The binder covered a patch on a response regulator from Rhodocytophaga aerolata, made up of a helix bearing both acidic and hydrophobic side chains and the loops beside it. A 70-residue minibinder, it met this surface with its second and third helices.

Target sequence: MKNVTTILIVDDDEASSYLIKDTLQELAITDKVKTVYNGKQALDYLEATLGTTQADESEQGTTLILLDLNMPVMNGFEFLDEFTANYESILNKVSICILTSSVSSKDISRAGRYSIAGFITKPLTVDNLLPILEKER

Starting binder: MLVEEIRRLMREIEELGLAKYNELKDRAFELARRKFEESDSSNEEVLEFLARILEKLLAWARRDKRLRQQ

All structures and effects described here were predicted by computation, and none was tested in the laboratory. Each mutant was compared with the parent sequence, meaning the best design up to that point, and a replacement was carried forward only if it improved on that parent.

## Isoleucine 53 to alanine

Binder Ile53, in the third helix, rested against target Leu19. When the alanine mutant was examined for binding, the prediction was a loss relative to the parent sequence.

Ala53 still reached Leu19, but binder Phe49 lost its packing on target Glu14 and Ala15. The larger side chain may have helped support its neighbours.

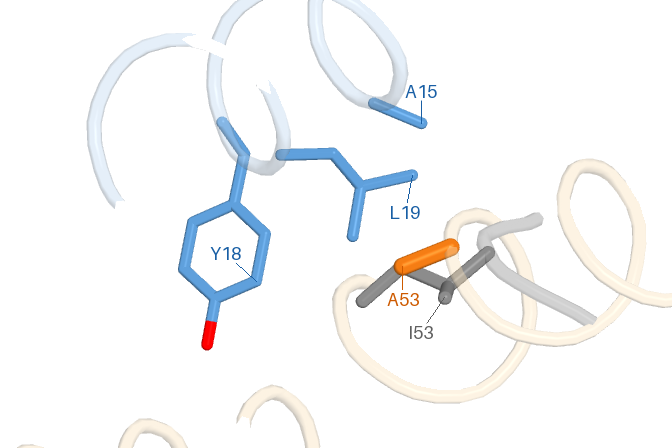
Isoleucine 53 to alanine, with the old side chain in gray, the new one in orange and target Ala15, Tyr18 and Leu19 in blue. The close-ups each come from a single predicted structure, whose polar contacts are dashed; the text follows the consensus of the predictions, so the two can differ.

## Leucine 24 to valine

The binder's second helix was altered by putting valine in place of Leu24, which lay against target Pro123. Its predicted grip on the target was thereby loosened.

Val24 lost the proline and only grazed target Leu19. Valine is one carbon shorter than leucine and probably could not span the gap.

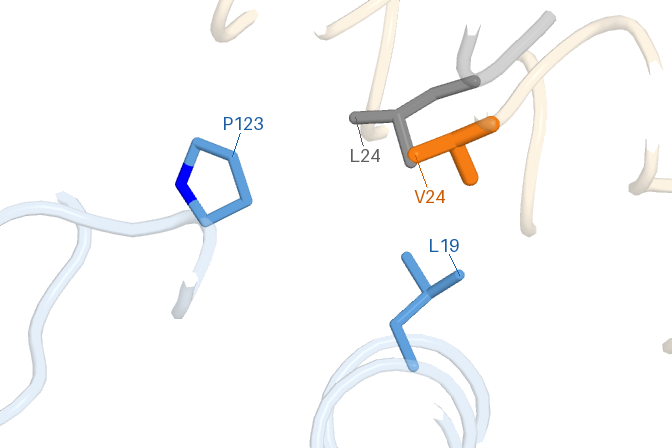
Leucine 24 to valine, with target Leu19 and Pro123.

## Arginine 63 to glutamine

Binder Arg63, in the third helix, hydrogen-bonded to the target backbone at Ser101 and Lys122 and leaned on Val103 and Thr121. Weaker binding was computed for the glutamine mutant.

Gln63 kept only the contact with Val103. Although glutamine can donate hydrogen bonds, it was probably too short to make these.

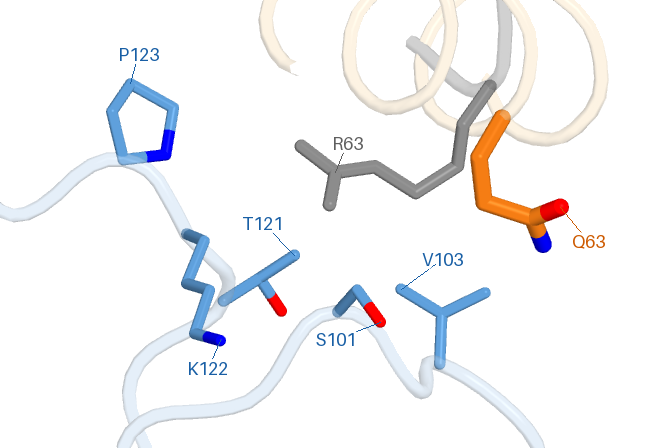
Arginine 63 to glutamine, with target Ser101, Val103, Thr121, Lys122 and Pro123.

## Arginine 63 to lysine

The same arginine, bridging two target loops, was next changed to lysine. Under this replacement, the predicted affinity moved sharply downward.

Lys63 held on to target Ser101 and Val103 but lost Thr121 and Lys122. Positive charge alone seemed insufficient, perhaps because arginine's broad guanidinium group can engage separate backbone carbonyls at once. The contacts did not explain why lysine fared worse than glutamine.

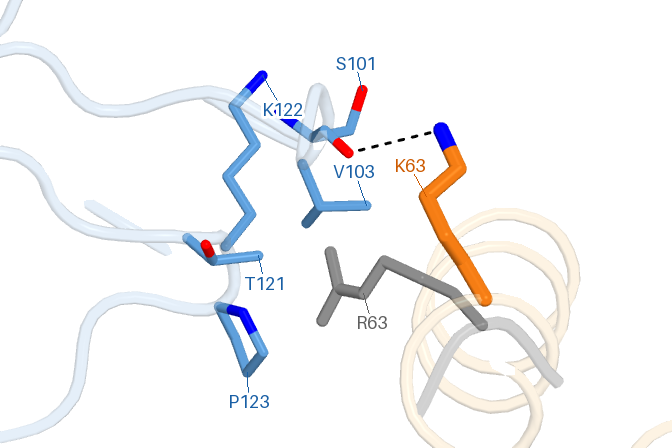
Arginine 63 to lysine, with target Ser101, Val103, Thr121, Lys122 and Pro123.

## Asparagine 22 to alanine

Binder Asn22, in the second helix, had no lasting contact with the target. Predicted binding by the alanine mutant surpassed that of the parent sequence.

Ala22 made no lasting contact either, but binder Leu31 gained packing on target Tyr18 and Leu19, and binder Leu57 on Leu19, while binder Lys35 and Arg63 gave up some contact. Alanine favors helices more than asparagine does, so it may have acted indirectly by steadying the helix. This mutant became the parent sequence.

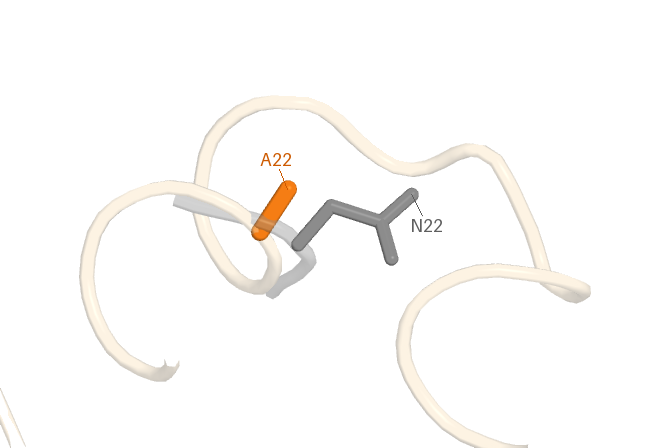
Asparagine 22 to alanine, with no target residue near enough to be drawn.

## Isoleucine 53 to alanine alongside Ala22

Binder Ile53, still resting on target Leu19, was replaced by alanine in the new parent. In the presence of this replacement, modelled binding appeared greatly diminished.

Ala53 now merely brushed target Ala15, and binder Leu57 also came away from Leu19. The replacement cost more than it had before, suggesting that a side chain's value depends on the packing around it.

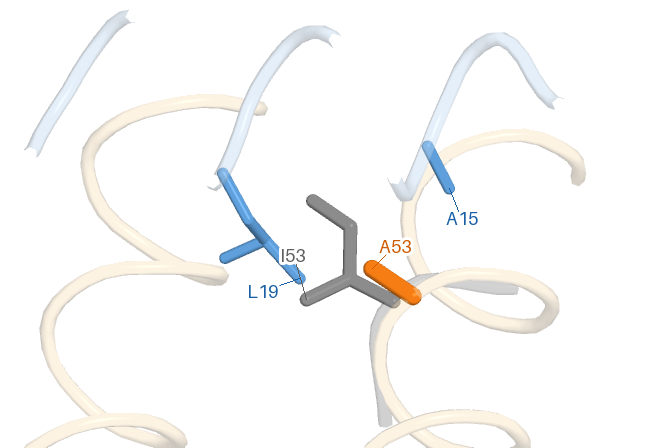
Isoleucine 53 to alanine, with target Ala15 and Leu19.

## Tryptophan 60 to leucine

Binder Trp60, in the third helix, lay against target Leu19, Lys122 and Pro123 and hydrogen-bonded to Ser101. Examining the leucine mutant gave a large predicted loss of binding relative to the parent sequence.

Leu60 retained Lys122 and Pro123 but neither Leu19 nor Ser101. Though hydrophobic, leucine lacks the breadth and the NH donor of the indole ring, which apparently tied the target's helix and loops into one site.

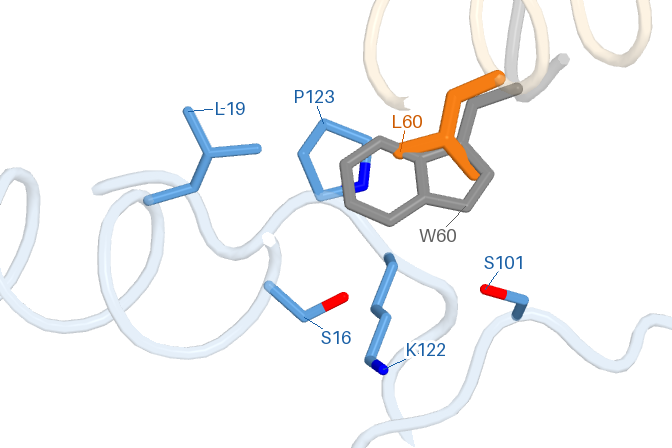
Tryptophan 60 to leucine, with target Ser16, Leu19, Ser101, Lys122 and Pro123.

## Glutamate 23 to tyrosine

The binder was altered by placing tyrosine at Glu23, a second-helix residue without a stable target partner. Its computed grip stayed about as it was.

Tyr23 formed a hydrogen bond to target Glu26. Such a bond at the edge of an interface may only repay the cost of displacing water. The parent kept Glu23.

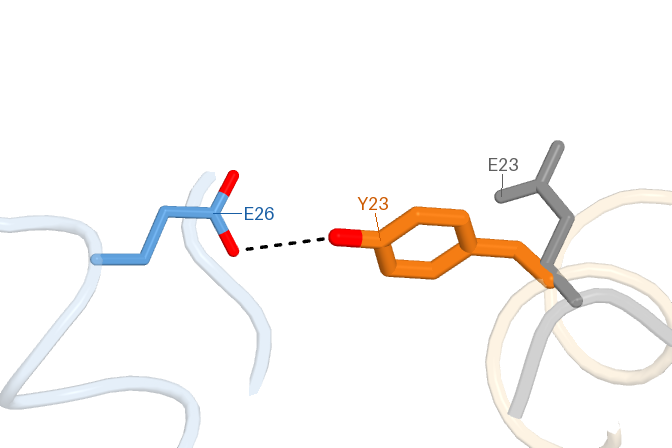
Glutamate 23 to tyrosine, with target Glu26.

## Phenylalanine 49 to leucine

Binder Phe49, in the third helix, covered target Glu14, Ala15 and Tyr18. Essentially unaltered binding was computed for the leucine mutant.

Leu49 covered the same residues, while contacts elsewhere were both gained and lost. An aromatic ring thus seemed unnecessary as long as hydrophobic bulk remained.

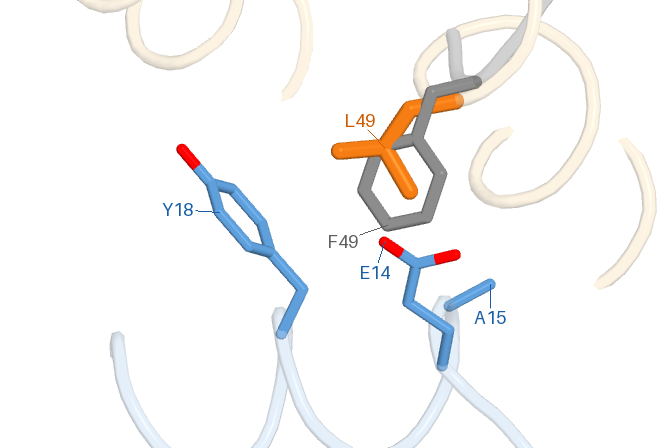
Phenylalanine 49 to leucine, with target Glu14, Ala15 and Tyr18.

## Leucine 24 to methionine

Binder Leu24, in contact with target Pro123, was this time changed to methionine. Under this replacement, the predicted affinity hardly moved.

Met24 reached the proline, as valine had not. Together the two mutants suggested that this position needed sufficient hydrophobic length more than an exact shape.

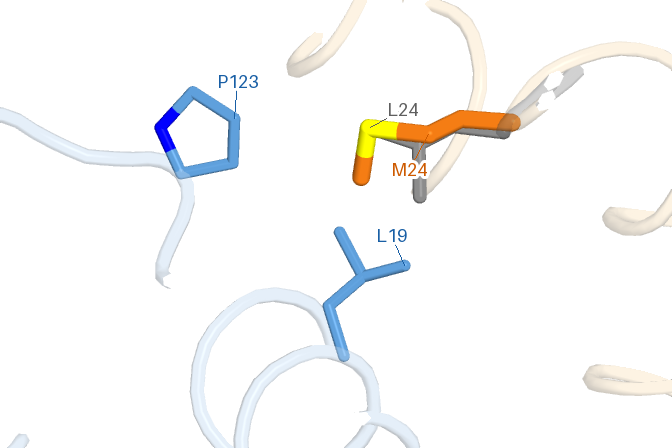
Leucine 24 to methionine, with target Leu19 and Pro123.

## Leucine 31 to isoleucine

Binder Leu31, in the second helix, sat against target Tyr18, Leu19 and Asp22. Modelled binding by the isoleucine mutant exceeded that of the parent sequence.

Ile31 kept Tyr18 and Asp22 but let go of Leu19. Binder Arg34 settled onto target Tyr18 and binder Ile53 onto target Ala15, although binder Lys56 lost its packing on target Asp13. Moving the side chain's branch point may have let neighbouring residues fit the target helix better. This mutant, carrying Ala22 and Ile31, became the parent sequence.

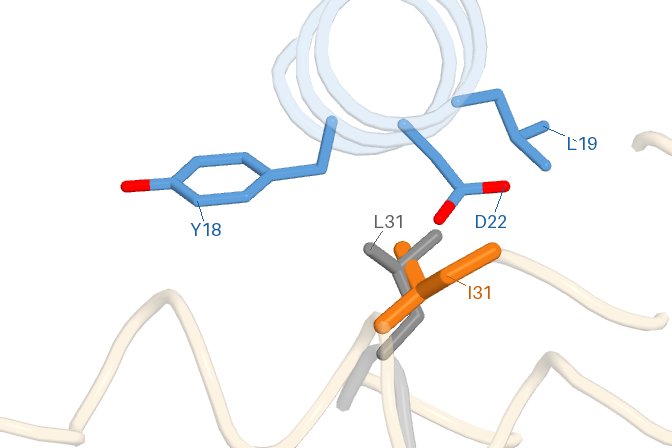
Leucine 31 to isoleucine, with target Tyr18, Leu19 and Asp22.

## Tyrosine 21 to methionine

Binder Tyr21, in the second helix, pressed against target Pro123. With methionine in its place, predicted binding appeared severely diminished.

Met21 found no stable partner. Binder Leu24 also left Pro123, and binder Trp60 lost its hydrogen bond to target Ser101. Aromatic rings pair well with proline, and this one may have anchored the binder's position over the loops.

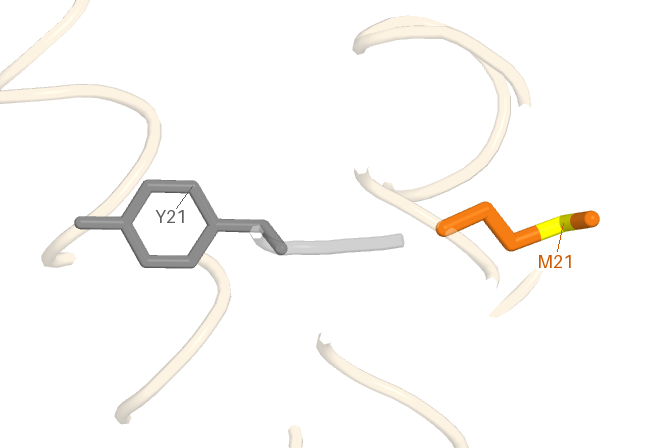
Tyrosine 21 to methionine, with the old binder laid onto the new pose and no target residue near enough to be drawn.

## Phenylalanine 49 to tyrosine

Binder Phe49, lying over target Glu14, Ala15 and Tyr18, was changed to tyrosine, which adds a hydroxyl. Binding was examined, and the computed result was a large loss relative to the parent sequence.

Tyr49 hydrogen-bonded to the backbone of Glu14 and Ala15 but stayed packed only against Ala15, and binder Arg34 came off target Tyr18. Since leucine had been tolerated, the likely problem was that accommodating the polar tip disrupted nonpolar packing.

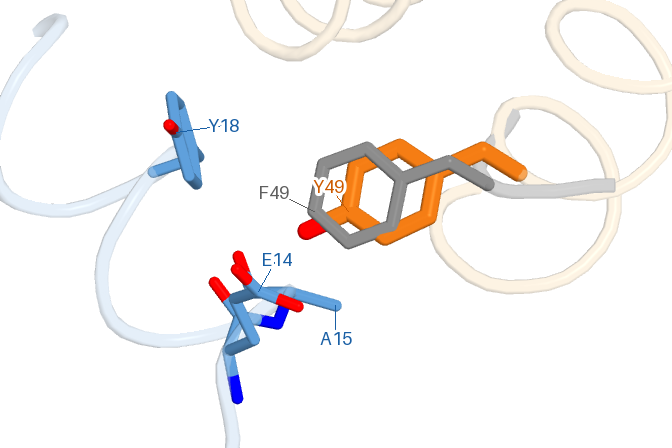
Phenylalanine 49 to tyrosine, with target Glu14, Ala15 and Tyr18.

## Tryptophan 60 to aspartate

The binder was altered by substituting aspartate for Trp60, which spanned target Leu19, Ser101, Lys122 and Pro123. Its predicted grip was thereby greatly loosened.

Asp60 touched only Lys122 and Pro123, forming no salt bridge with the lysine, and binder Leu24 and Leu57 lost their packing too. A small, charged group was probably a poor match for this largely nonpolar spot.

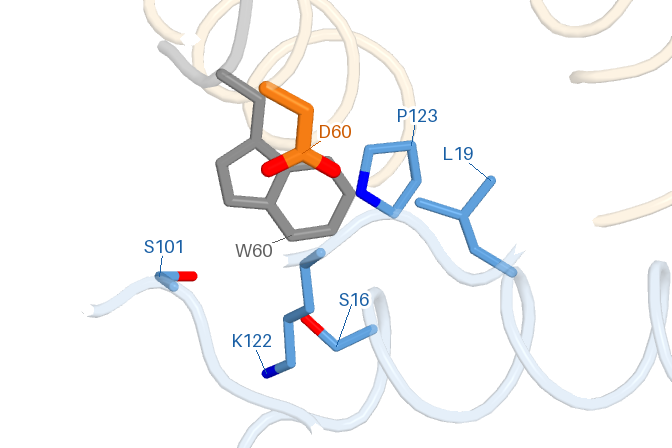
Tryptophan 60 to aspartate, with target Ser16, Leu19, Ser101, Lys122 and Pro123.

## Isoleucine 31 to arginine

Binder Ile31 lay against target Tyr18 and Asp22. For its replacement by arginine, the computation gave weaker binding.

Arg31 kept Tyr18, formed a salt bridge with Asp22 and hydrogen-bonded to target Gln25. However, binder Arg34 lost those very interactions. The new arginine seemed merely to take over its neighbour's partners while sacrificing the compact fit of isoleucine.

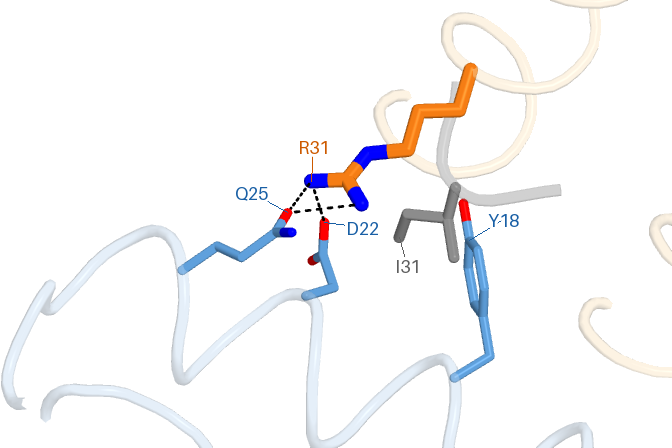
Isoleucine 31 to arginine, with the old binder laid onto the new pose and target Tyr18, Asp22 and Gln25 drawn.

## Arginine 34 to lysine

Binder Arg34, in the second helix, leaned on target Tyr18, paired with Asp22 and hydrogen-bonded to Gln25. Under replacement by lysine, the expected affinity stayed about level.

Lys34 preserved the Tyr18 and Gln25 contacts without the salt bridge. That bridge may have mattered little because binder Arg27 also paired with target Asp22.

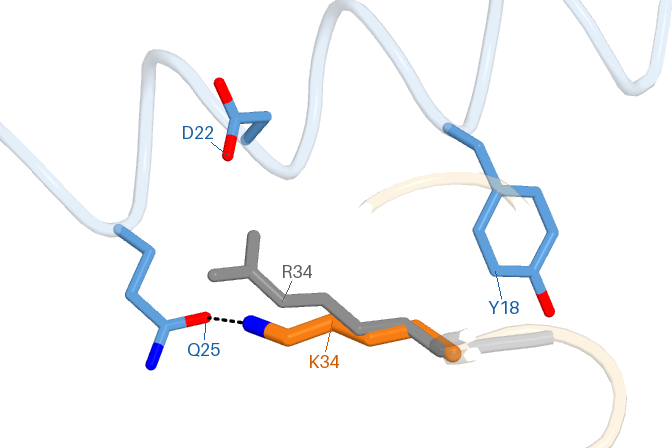
Arginine 34 to lysine, with target Tyr18, Asp22 and Gln25.

## Lysine 35 to alanine

Binder Lys35, in the second helix, formed a salt bridge with target Glu14 and touched Tyr18. In the presence of alanine, modelled binding appeared largely unaffected.

Ala35 still touched Tyr18, but the charge pair was gone. Salt bridges open to water often contribute little, which may have been the case here.

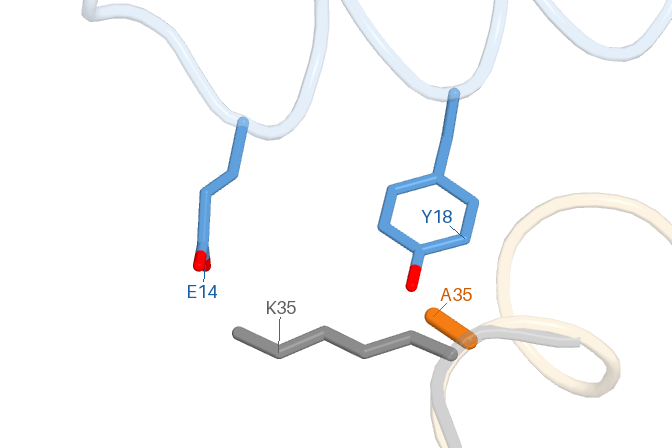
Lysine 35 to alanine, with target Glu14 and Tyr18.

## Arginine 52 to isoleucine

Binder Arg52, in the third helix, had paired with target Glu14 in the starting design but now only skimmed Ala15. Examination of the isoleucine mutant predicted binding on a par with the parent sequence.

Ile52 likewise made only glancing contact with Ala15, so the position was probably too peripheral for this change in chemistry to matter.

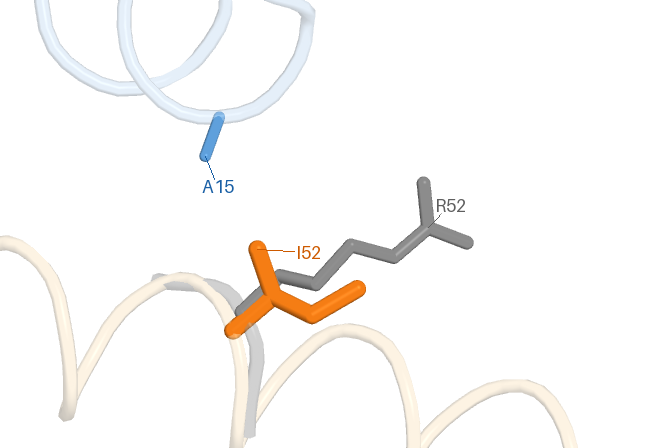
Arginine 52 to isoleucine, with target Ala15.

## Tryptophan 60 to glutamate

Binder Trp60, the partner of target Leu19, Ser101, Lys122 and Pro123, was changed to glutamate. When this mutant was examined, predicted binding fell far below that of the parent sequence.

Glu60 retained only packing against Lys122. As neutral leucine and both acidic residues all fared badly, losing the indole was a likelier common cause than adding charge.

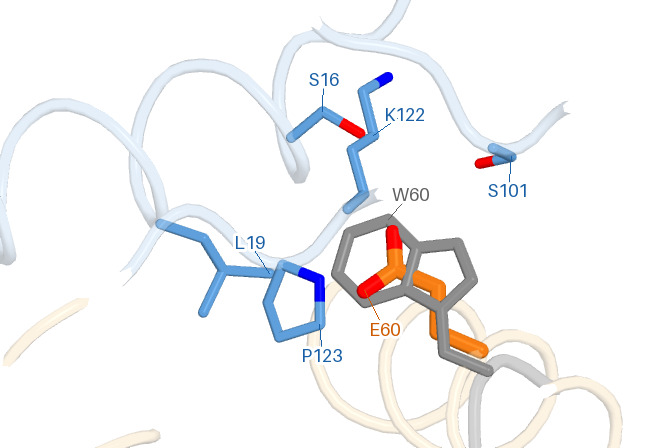
Tryptophan 60 to glutamate, with target Ser16, Leu19, Ser101, Lys122 and Pro123.

## The final design and the target's preferences

The best design combined asparagine 22 to alanine with leucine 31 to isoleucine. It was predicted to bind far better than the starting binder, and its interface was modelled with confidence.

Final binder: MLVEEIRRLMREIEELGLAKYAELKDRAFEIARRKFEESDSSNEEVLEFLARILEKLLAWARRDKRLRQQ

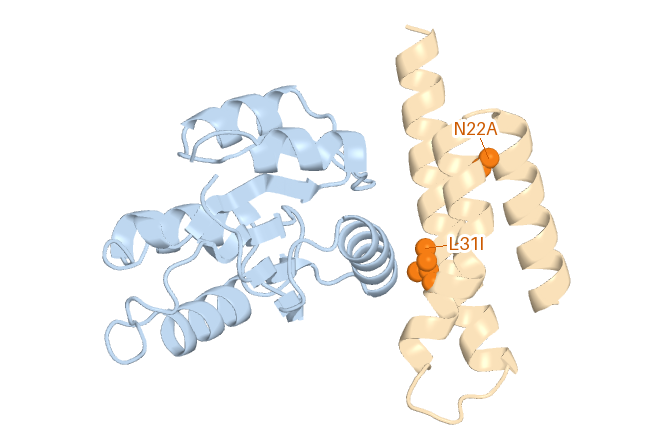
The final complex, with the target in pale blue, the binder in pale orange and the replaced side chains, Ala22 and Ile31, as orange spheres.

Over the target's loops, the predictions favored a binder with tryptophan at 60 to link target Leu19 with Ser101 and Pro123, and arginine at 63 to bond to the backbone of both loops. Target Pro123 was best served by tyrosine at binder position 21 and a long hydrophobic residue, leucine or methionine, at 24. Along the target's helix, they favored isoleucine at binder positions 31 and 53 and phenylalanine or leucine at 49, with alanine at 22 away from the contact surface.

Binder positions 23, 34, 35 and 52 each tolerated the one replacement tried. The predictions argued against shortening the side chains at 24, 53 and 63, removing the rings at 21 and 60, or adding polar groups at 31 and 49, where new hydrogen bonds came at the expense of existing contacts.